# Fitting a minibinder to a DUF2441 protein

The site on this DUF2441 domain-containing protein from Bacillota posed a mixed chemical problem: a binder had to cover aromatic and aliphatic side chains while accommodating the acids and bases around them. Burying the former can pay well, but burying a charge without a partner is costly. All structures and binding outcomes here were computed rather than measured, and may be mistaken.

Target sequence: MNQLNYIKEEATVYHVVTERPMYEGQSIVFDDEHHNSVYHRVMTCKRILAGENVTGDLADFIRTDLDKWSKVTYRELSLEKVRKEEFPQYPSRMACLYTSQTLNEAKQWAKFFEEIGRNVFSIVKLKVNGSIFSGDACNCFDGVSEESVNDLKSRNYWRIARLYDNPVIETLVNGEILVDKIIEEYR

Starting binder: MSYEEKFEEIGKELVEILKEQRKERYEKLKKRRGEDFANYMFDIYLDYDDLNDQMYRLLKKYVEEKNLEEFEDVDEEEFEEKFFKKLKKKLK

A model of the two together, with the target as the first chain:
């Protein structure tokens, strides 16, 4: 049950920088008080589904495809619920950085991002003091309104169930994250 | 045609170009890695800012290819405020 979920020493991971440039020496924190963009999209959509009059650019964007964003929201809420209940040693998907344990995995992710049209700035090497979880991104599912269905699939994600022949590993890290070195720059 | 009307017509063309690109990219990824992974990539990593960035890059390419001097100096912030916010609902 317990994989390595606490880093006694600084762990090294690699991150494909896509949204904003990162700089050597930059400090990043994810924890219960510091959430990522997945959190903000999920919580905004949750409020919309609850019937709240949420305004702003993000809410407007979510409404352009509420069916899609509902599926994402049901999935991520279930993943967090199951994590809190059964796998609390692992990072929250909504308060983490998505990374790779090896440079080769990071380069594969850079290719995936480019294939979907997402701009890649660089690959960086990070030093992490926090929790770590490596799972199969292929185990992420389209969420449904029936919570028990989602929770079963969420357990498969946290148990690293082998549902696919060719897993795509994503490594979640939280805590204190330091940008150690820029390995590659793309623009 | 006014500047604003020209900009809107360009925007409609860019929306159609991006829709075709996204469809092609999705189907290629789905074929190579399966539907669940393709859906995951297109849901968790293609958000508002990413789509705005993709549309802005298409504008710059379109402007360059068509030699549209009127639009050569549009920066990304101007594009977002005056253009992307109006057109994002067409990018289902």
């Amino acid at each position: 049950m317990n994989q390595l979920n606490y880093i006694k020493e600084e762990a090294t991971v690699y991150h494909v920088v896509t949204e904003r440039p990162m700089y050597e020496g930059q400090s990043i924190v994810f924890d219960d008080e510091h959430h990522n963009s997945v959190y903000h999209r999920v919580m905004t959509c949750k409020r919309i589904l609850a019937g709240e009059n949420v305004t702003g650019d993000l809410a407007d964007f979510i409404r352009t495809d509420l069916d899609k964003w509902s599926k994402v929201t049901y999935r991520e809420l279930s993943l967090e619920k199951v994590r809190k209940e059964e796998f609390p040693q692992y990072p929250s998907r909504m308060a983490c950085l998505y990374t790779s344990q090896t440079l080769n995995e990071a380069k594969q992710w850079a290719k995936f991002f480019e294939e979907i049209g997402r701009n890649v700035f660089s690959i960086v090497k990070l030093k992490v003091n926090g929790s770590i979880f490596s799972g199969d991104a292929c185990n992420c599912f389209d969420g449904v309104s029936e919570e028990s269905v989602n929770d079963l699939k969420s357990r498969n994600y946290w148990r690293i169930a082998r549902l696919y022949d060719n897993p795509v590993i994503e490594t979640l890290v939280n805590g204190e994250i330091l940008v150690d070195k820029i390995i590659e720059e793309y623009r | 045609m006014s500047y604003e009307e020209k900009f809107e017509e360009i925007g409609k063309e860019l929306v159609e170009i991006l829709k075709e690109q996204r469809k092609e990219r999705y189907e290629k990824l789905k074929k190579r890695r399966g539907e669940d992974f393709a859906n995951y990539m297109f849901d968790i990593y293609l958000d508002y800012d990413d789509l705005n960035d993709q549309m802005y890059r298409l504008l710059k390419k379109y402007v360059e290819e068509k030699n549209l001097e009127e639009f050569e100096d549009v920066d990304e912030e101007e594009f977002e405020e005056k253009f992307f916010k109006k057109l994002k609902k067409k990018l289902k």

The 92-residue binder, the first incumbent, laid its second helix against the target's W109, F112, F113 and I116. Its other helices reached toward the target's E115, F61 and D57.

## R25K, R33A and F42E

The binder with R25K, R33A and F42E was expected to bind far less avidly than the incumbent. No reliable pose emerged. Binder R25 and F42 had touched target I116, and binder R33 had rested on target F112, so trimming one side chain and making another acidic may have spoiled this hydrophobic cover.

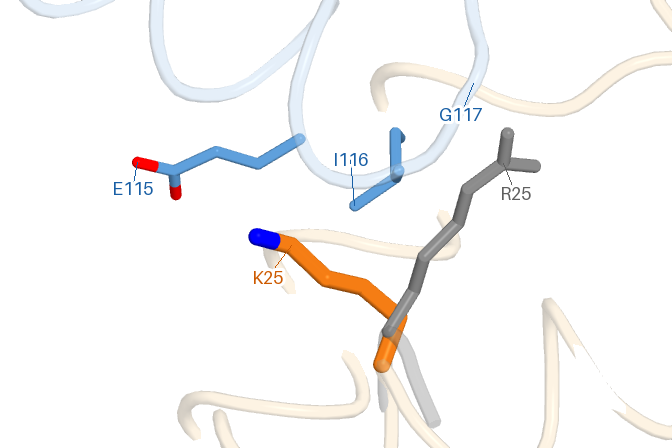
R25K, laid onto the earlier pose, near target E115 and I116, with the old side chain gray, the new one orange and target residues blue. The close-ups each come from a single predicted structure, whose polar contacts are dashed; the discussion ignores those that don't recur across predictions.

## R25Y, R33H and K92H

The R25Y, R33H and K92H mutant was predicted to bind less strongly. Binder Y25 kept the contacts with target E115 and I116, H33 added target C138 and V168, and H92 met target T64. However, binder R32 lost its salt bridge to target E115, a possible cost.

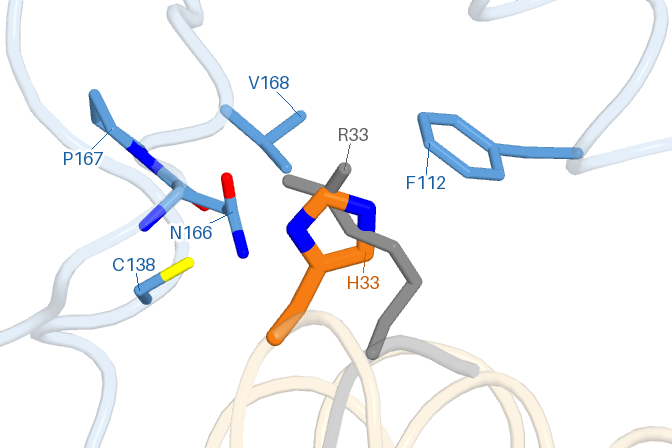
R33H beside target F112, C138, N166 and V168.

## F37I, L51F and K88R

Carrying F37I, L51F and K88R, the binder was predicted to fall far short of the incumbent. Its F37 ring had spanned target W109, F112, A137, C138 and V168; isoleucine reached only V168. Binder F51 lost target F61. The missing packing apparently outweighed binder R88's added salt bridge to target D60.

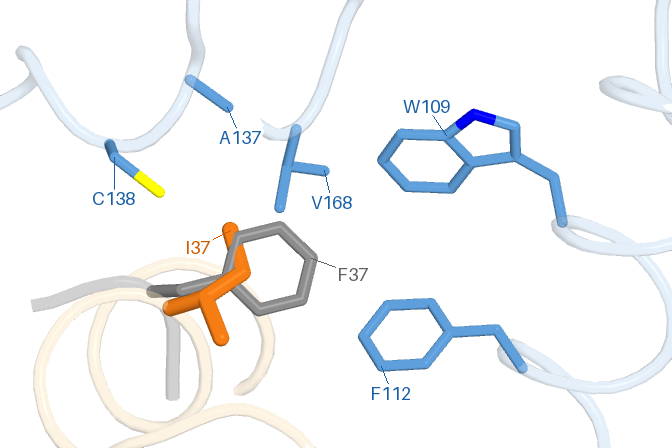
F37I among target W109, F112 and V168.

## I44L, Y45F and K88W

With I44L, Y45F and K88W, the binder was expected to bind about as avidly as the incumbent, which stayed. Binder L44 preserved the old contacts, and F45 held target F113 and R118 but left W109. Binder W88 traded a salt bridge to target D57 for wider packing across target D60, F61 and T64, perhaps an even exchange.

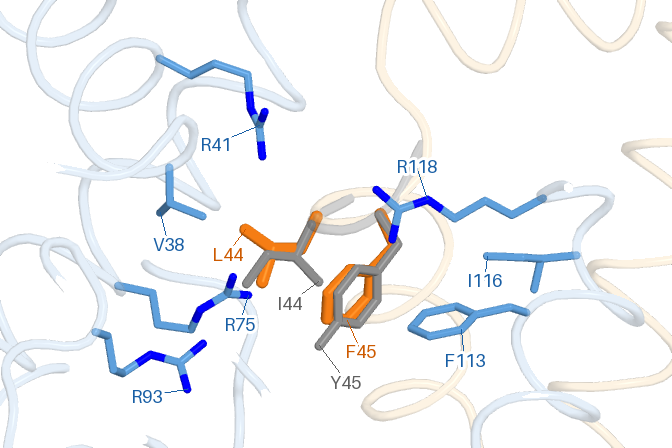
I44L and Y45F near target V38, R41, F113 and R118.

## R33Y, Y45F and K88W

The R33Y, Y45F and K88W mutant was predicted to bind about as strongly as the incumbent and was not kept. Binder Y33 stayed on target F112 but lost the hydrogen bond to target N166's backbone, while W88 packed as before. Binder F45 retained all of tyrosine's partners, again suggesting that the hydroxyl was dispensable.

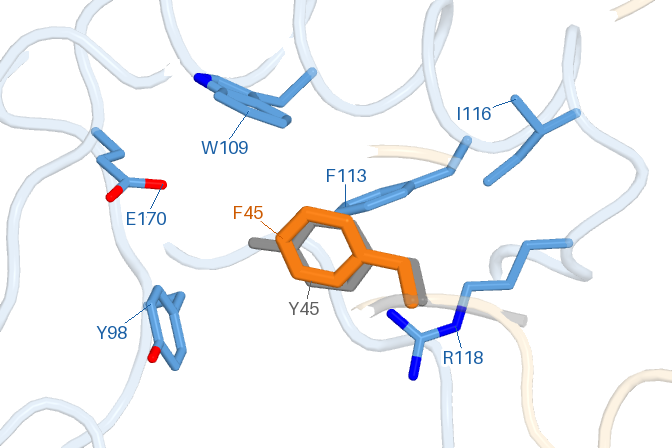
Y45F beside target W109, F113 and R118.

## R25I, D47E, K88R and K89Q

Bearing R25I, D47E, K88R and K89Q, the binder greatly underperformed the incumbent in predicted binding. Binder I25 kept its partners, and the longer E47 paired with target R41 and R118 but stopped packing on R41. Binder R88 and Q89 touched target T64, with R88 abandoning D57. Binder D43 also lost target R75, though these shifts hardly explained so large a drop.

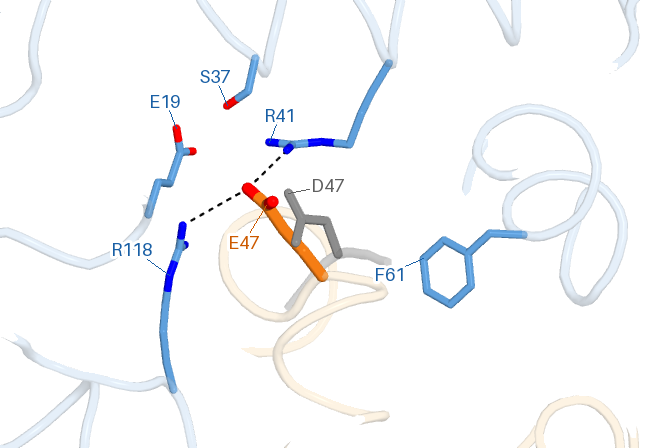
D47E near target E19, R41 and R118.

## R25L, L46M, D47Y and D53L

The binder with R25L, L46M, D47Y and D53L was expected to bind much less avidly, and could not be placed with confidence. In the loop after helix 2, tyrosine removed the acid that had paired with target R41. That was a plausible cost, though inseparable from the other changes.

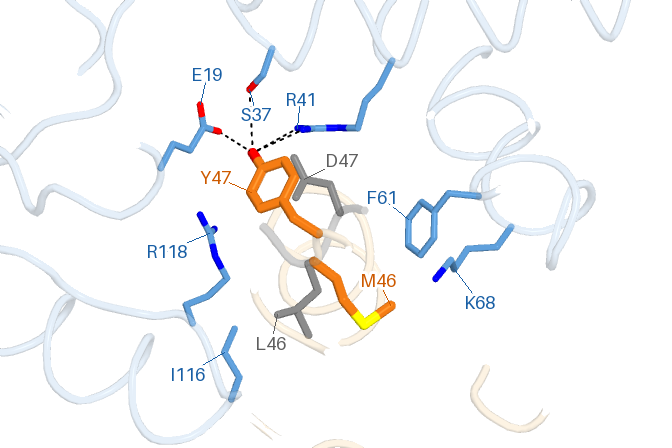
D47Y and L46M near target R41, I116 and R118.

## L29Y, D47A, L51V and D53A

The L29Y, D47A, L51V and D53A mutant was predicted to bind far less strongly. Its position on the target was uncertain. It too lacked the acid facing target R41, and it resized the leucines that had rested on target F112 and F61, either of which might have upset the fit.

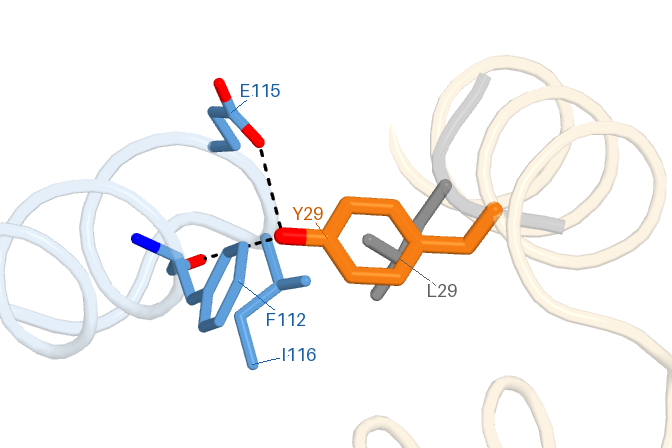
L29Y near target F112, E115 and I116.

## F37P, D43L and K89R

Carrying F37P, D43L and K89R, the binder trailed the incumbent badly in predicted binding. No dependable complex was obtained. Proline removed a well-packed ring and could have distorted helix 2, while leucine could not replace binder D43's salt bridge to target R75.

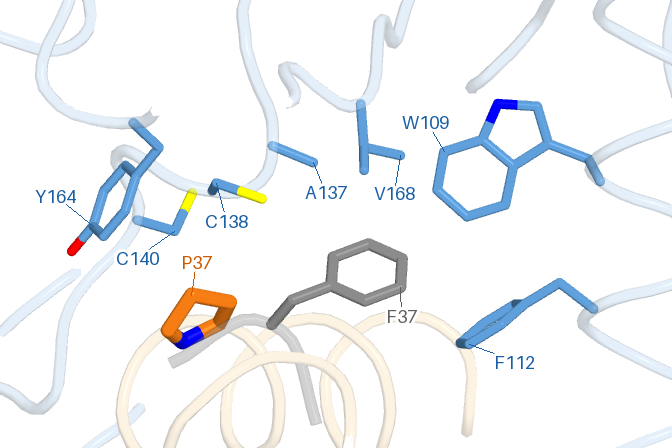
F37P among target W109, F112 and V168.

## R25Q, Y45S, Y48R and K88W

With R25Q, Y45S, Y48R and K88W, the binder was expected to bind much less avidly. Binder S45 lost target W109 and F113, and R48 only grazed target F61, where tyrosine had packed. Binder Q25's new hydrogen bond to target E115's backbone and W88's packing apparently could not offset the missing rings.

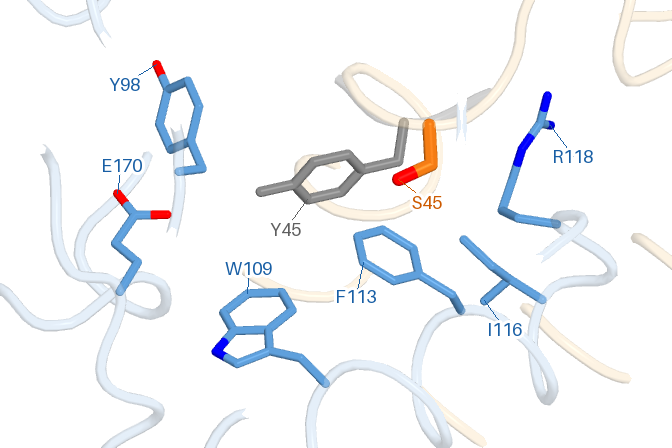
Y45S beside target W109, F113 and R118.

## D36Q, I44T and D50S

The D36Q, I44T and D50S mutant was predicted to bind more strongly, and became the incumbent. Binder Q36 kept a hydrogen bond to target Y164, added one to C138's backbone, and packed on C140 and F141. Binder T44 offered its hydroxyl to target R75. Binder S50 gave up a salt bridge to target R118, which binder D47 took over. Better polar pairing may have helped, but no change was tested alone.

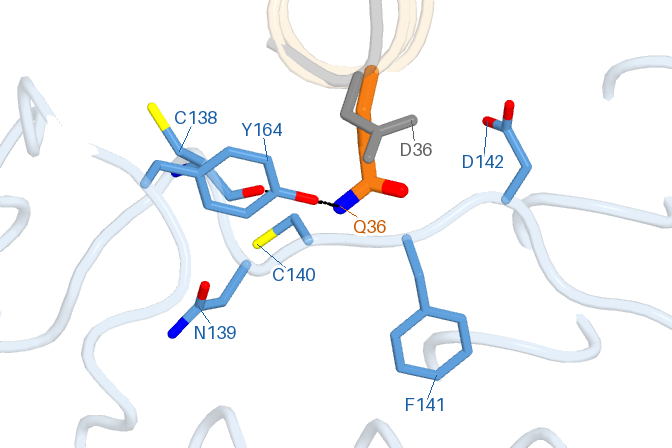
D36Q near target C138, C140, F141 and Y164.

## Q36D, Y40N, T44F and K82Y

Bearing Q36D, Y40N, T44F and K82Y, the binder was predicted to underperform the new incumbent severely. Its pose was unresolved. Binder Y40 had packed on target A137 and C140 and hydrogen-bonded to target R93 and E170, a reach asparagine probably lacked. The changes at binder 36 and 44 also removed the newly gained groups; position 82 had lain outside the interface.

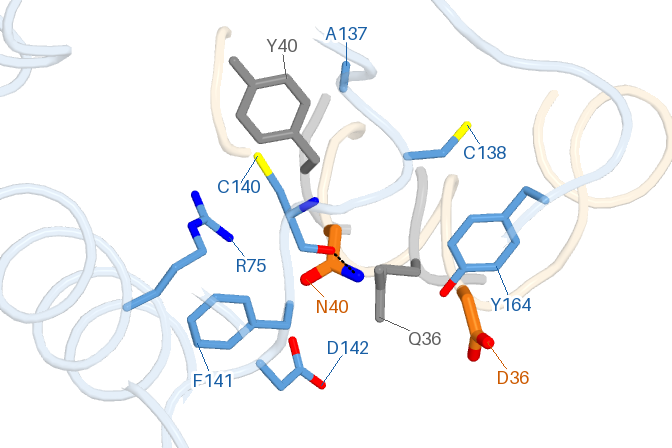
Y40N and Q36D near target R75, C140 and Y164.

## F37I, M41Y and D43W

The binder with F37I, M41Y and D43W was expected to bind far less avidly. Binder I37 again missed target W109 and F112. Binder Y41 lost target F113 and I116, which flexible methionine had reached, and W43 left target V72 and R75 for K68. Bulky rings seemingly fitted positions 41 and 43 poorly.

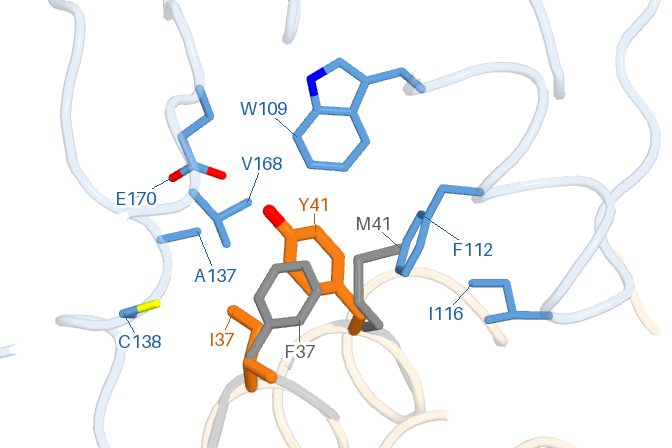
M41Y and F37I beside target W109, F112 and I116.

## Q36M, D43Q, L46F and S50D

The Q36M, D43Q, L46F and S50D mutant was predicted to bind less strongly. Binder M36 lost glutamine's hydrogen bonds, and F46 left target I116. Binder Q43 hydrogen-bonded to target R75 and D142, easing a like-charge approach but sacrificing a salt bridge. Binder D50 regained target R118, apparently without covering the losses.

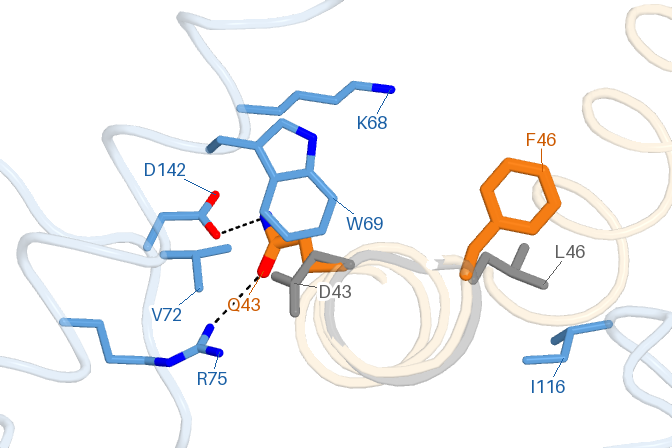
D43Q and L46F near target R75, I116 and D142.

## L46M, E76K, K88S and K90L

Carrying L46M, E76K, K88S and K90L, the binder outperformed the incumbent in predicted binding and replaced it. Binder M46 packed on target I116 as leucine had, S88 merely brushed target F61 and T64, and positions 76 and 90 made no lasting contact. Binder R22 no longer crowded the like-charged target K68, but the contacts offered no clear explanation.

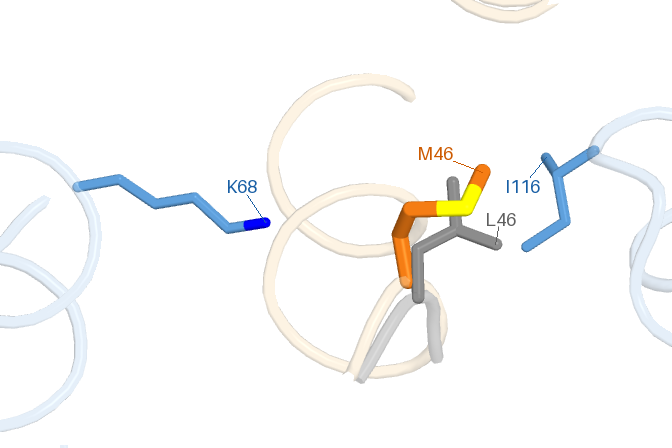
L46M near target K68 and I116.

## Q36D, Y45N and M46F

With Q36D, Y45N and M46F, the binder was expected to bind much less avidly than that incumbent. Binder D36 exchanged target F141 for Y164. Binder N45 gained a hydrogen bond to target R118 but lost W109, and F46 again left target I116. Lost hydrophobic packing was the likely cost.

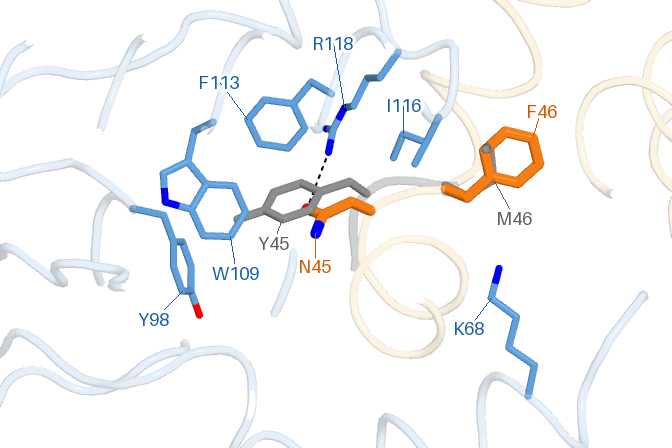
Y45N and M46F near target W109, F113, I116 and R118.

## L29V, Q54E and K89E

The L29V, Q54E and K89E mutant was predicted to bind less strongly. The shorter binder V29 lost target F112, and E54 lost the hydrogen bond to target G117's backbone, plausibly because a carboxylate cannot donate one. Reversing binder K89's charge removed its salt bridge to target D60.

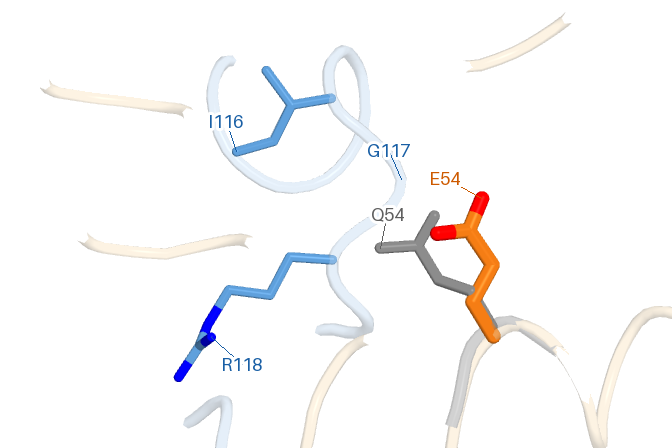
Q54E beside target I116, G117 and R118.

## The resulting design

The best design by predicted binding carried D36Q, I44T, L46M, D50S, E76K, K88S and K90L, and its interface was modelled with confidence.

Final binder: MSYEEKFEEIGKELVEILKEQRKERYEKLKKRRGEQFANYMFDTYMDYDSLNDQMYRLLKKYVEEKNLEEFEDVDKEEFEEKFFKKLSKLLK

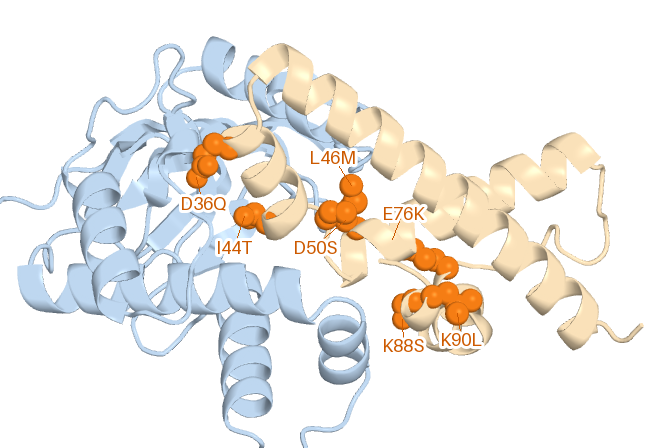
The final complex, with the target pale blue, the binder pale orange and side chains differing from the start as orange spheres.

## What this target wanted

The predictions favored an intact core on binder helix 2: F37, flexible M41 and an aromatic ring at 45 against the target's W109, F112 and F113, with Y40 reaching target R93 and E170. Around it, they favored binder L29 on target F112, leucine or methionine at 46 on target I116, and binder Y48 and L51 on target F61.

Among polar positions, they favored binder acids at 43 and 47, facing target R75 and R41, with Q36 by target F141, T44 by R75 and Q54 by G117. Binder K85 and K89 suited the acidic target D57 and D60, while position 88 appeared tolerant.

They disfavored mutants that shrank the binder's rings at 37, 40, 45 or 48, put phenylalanine at 46, or replaced R25, D43 or D47. Because changes always came in groups, each of these preferences remained an inference.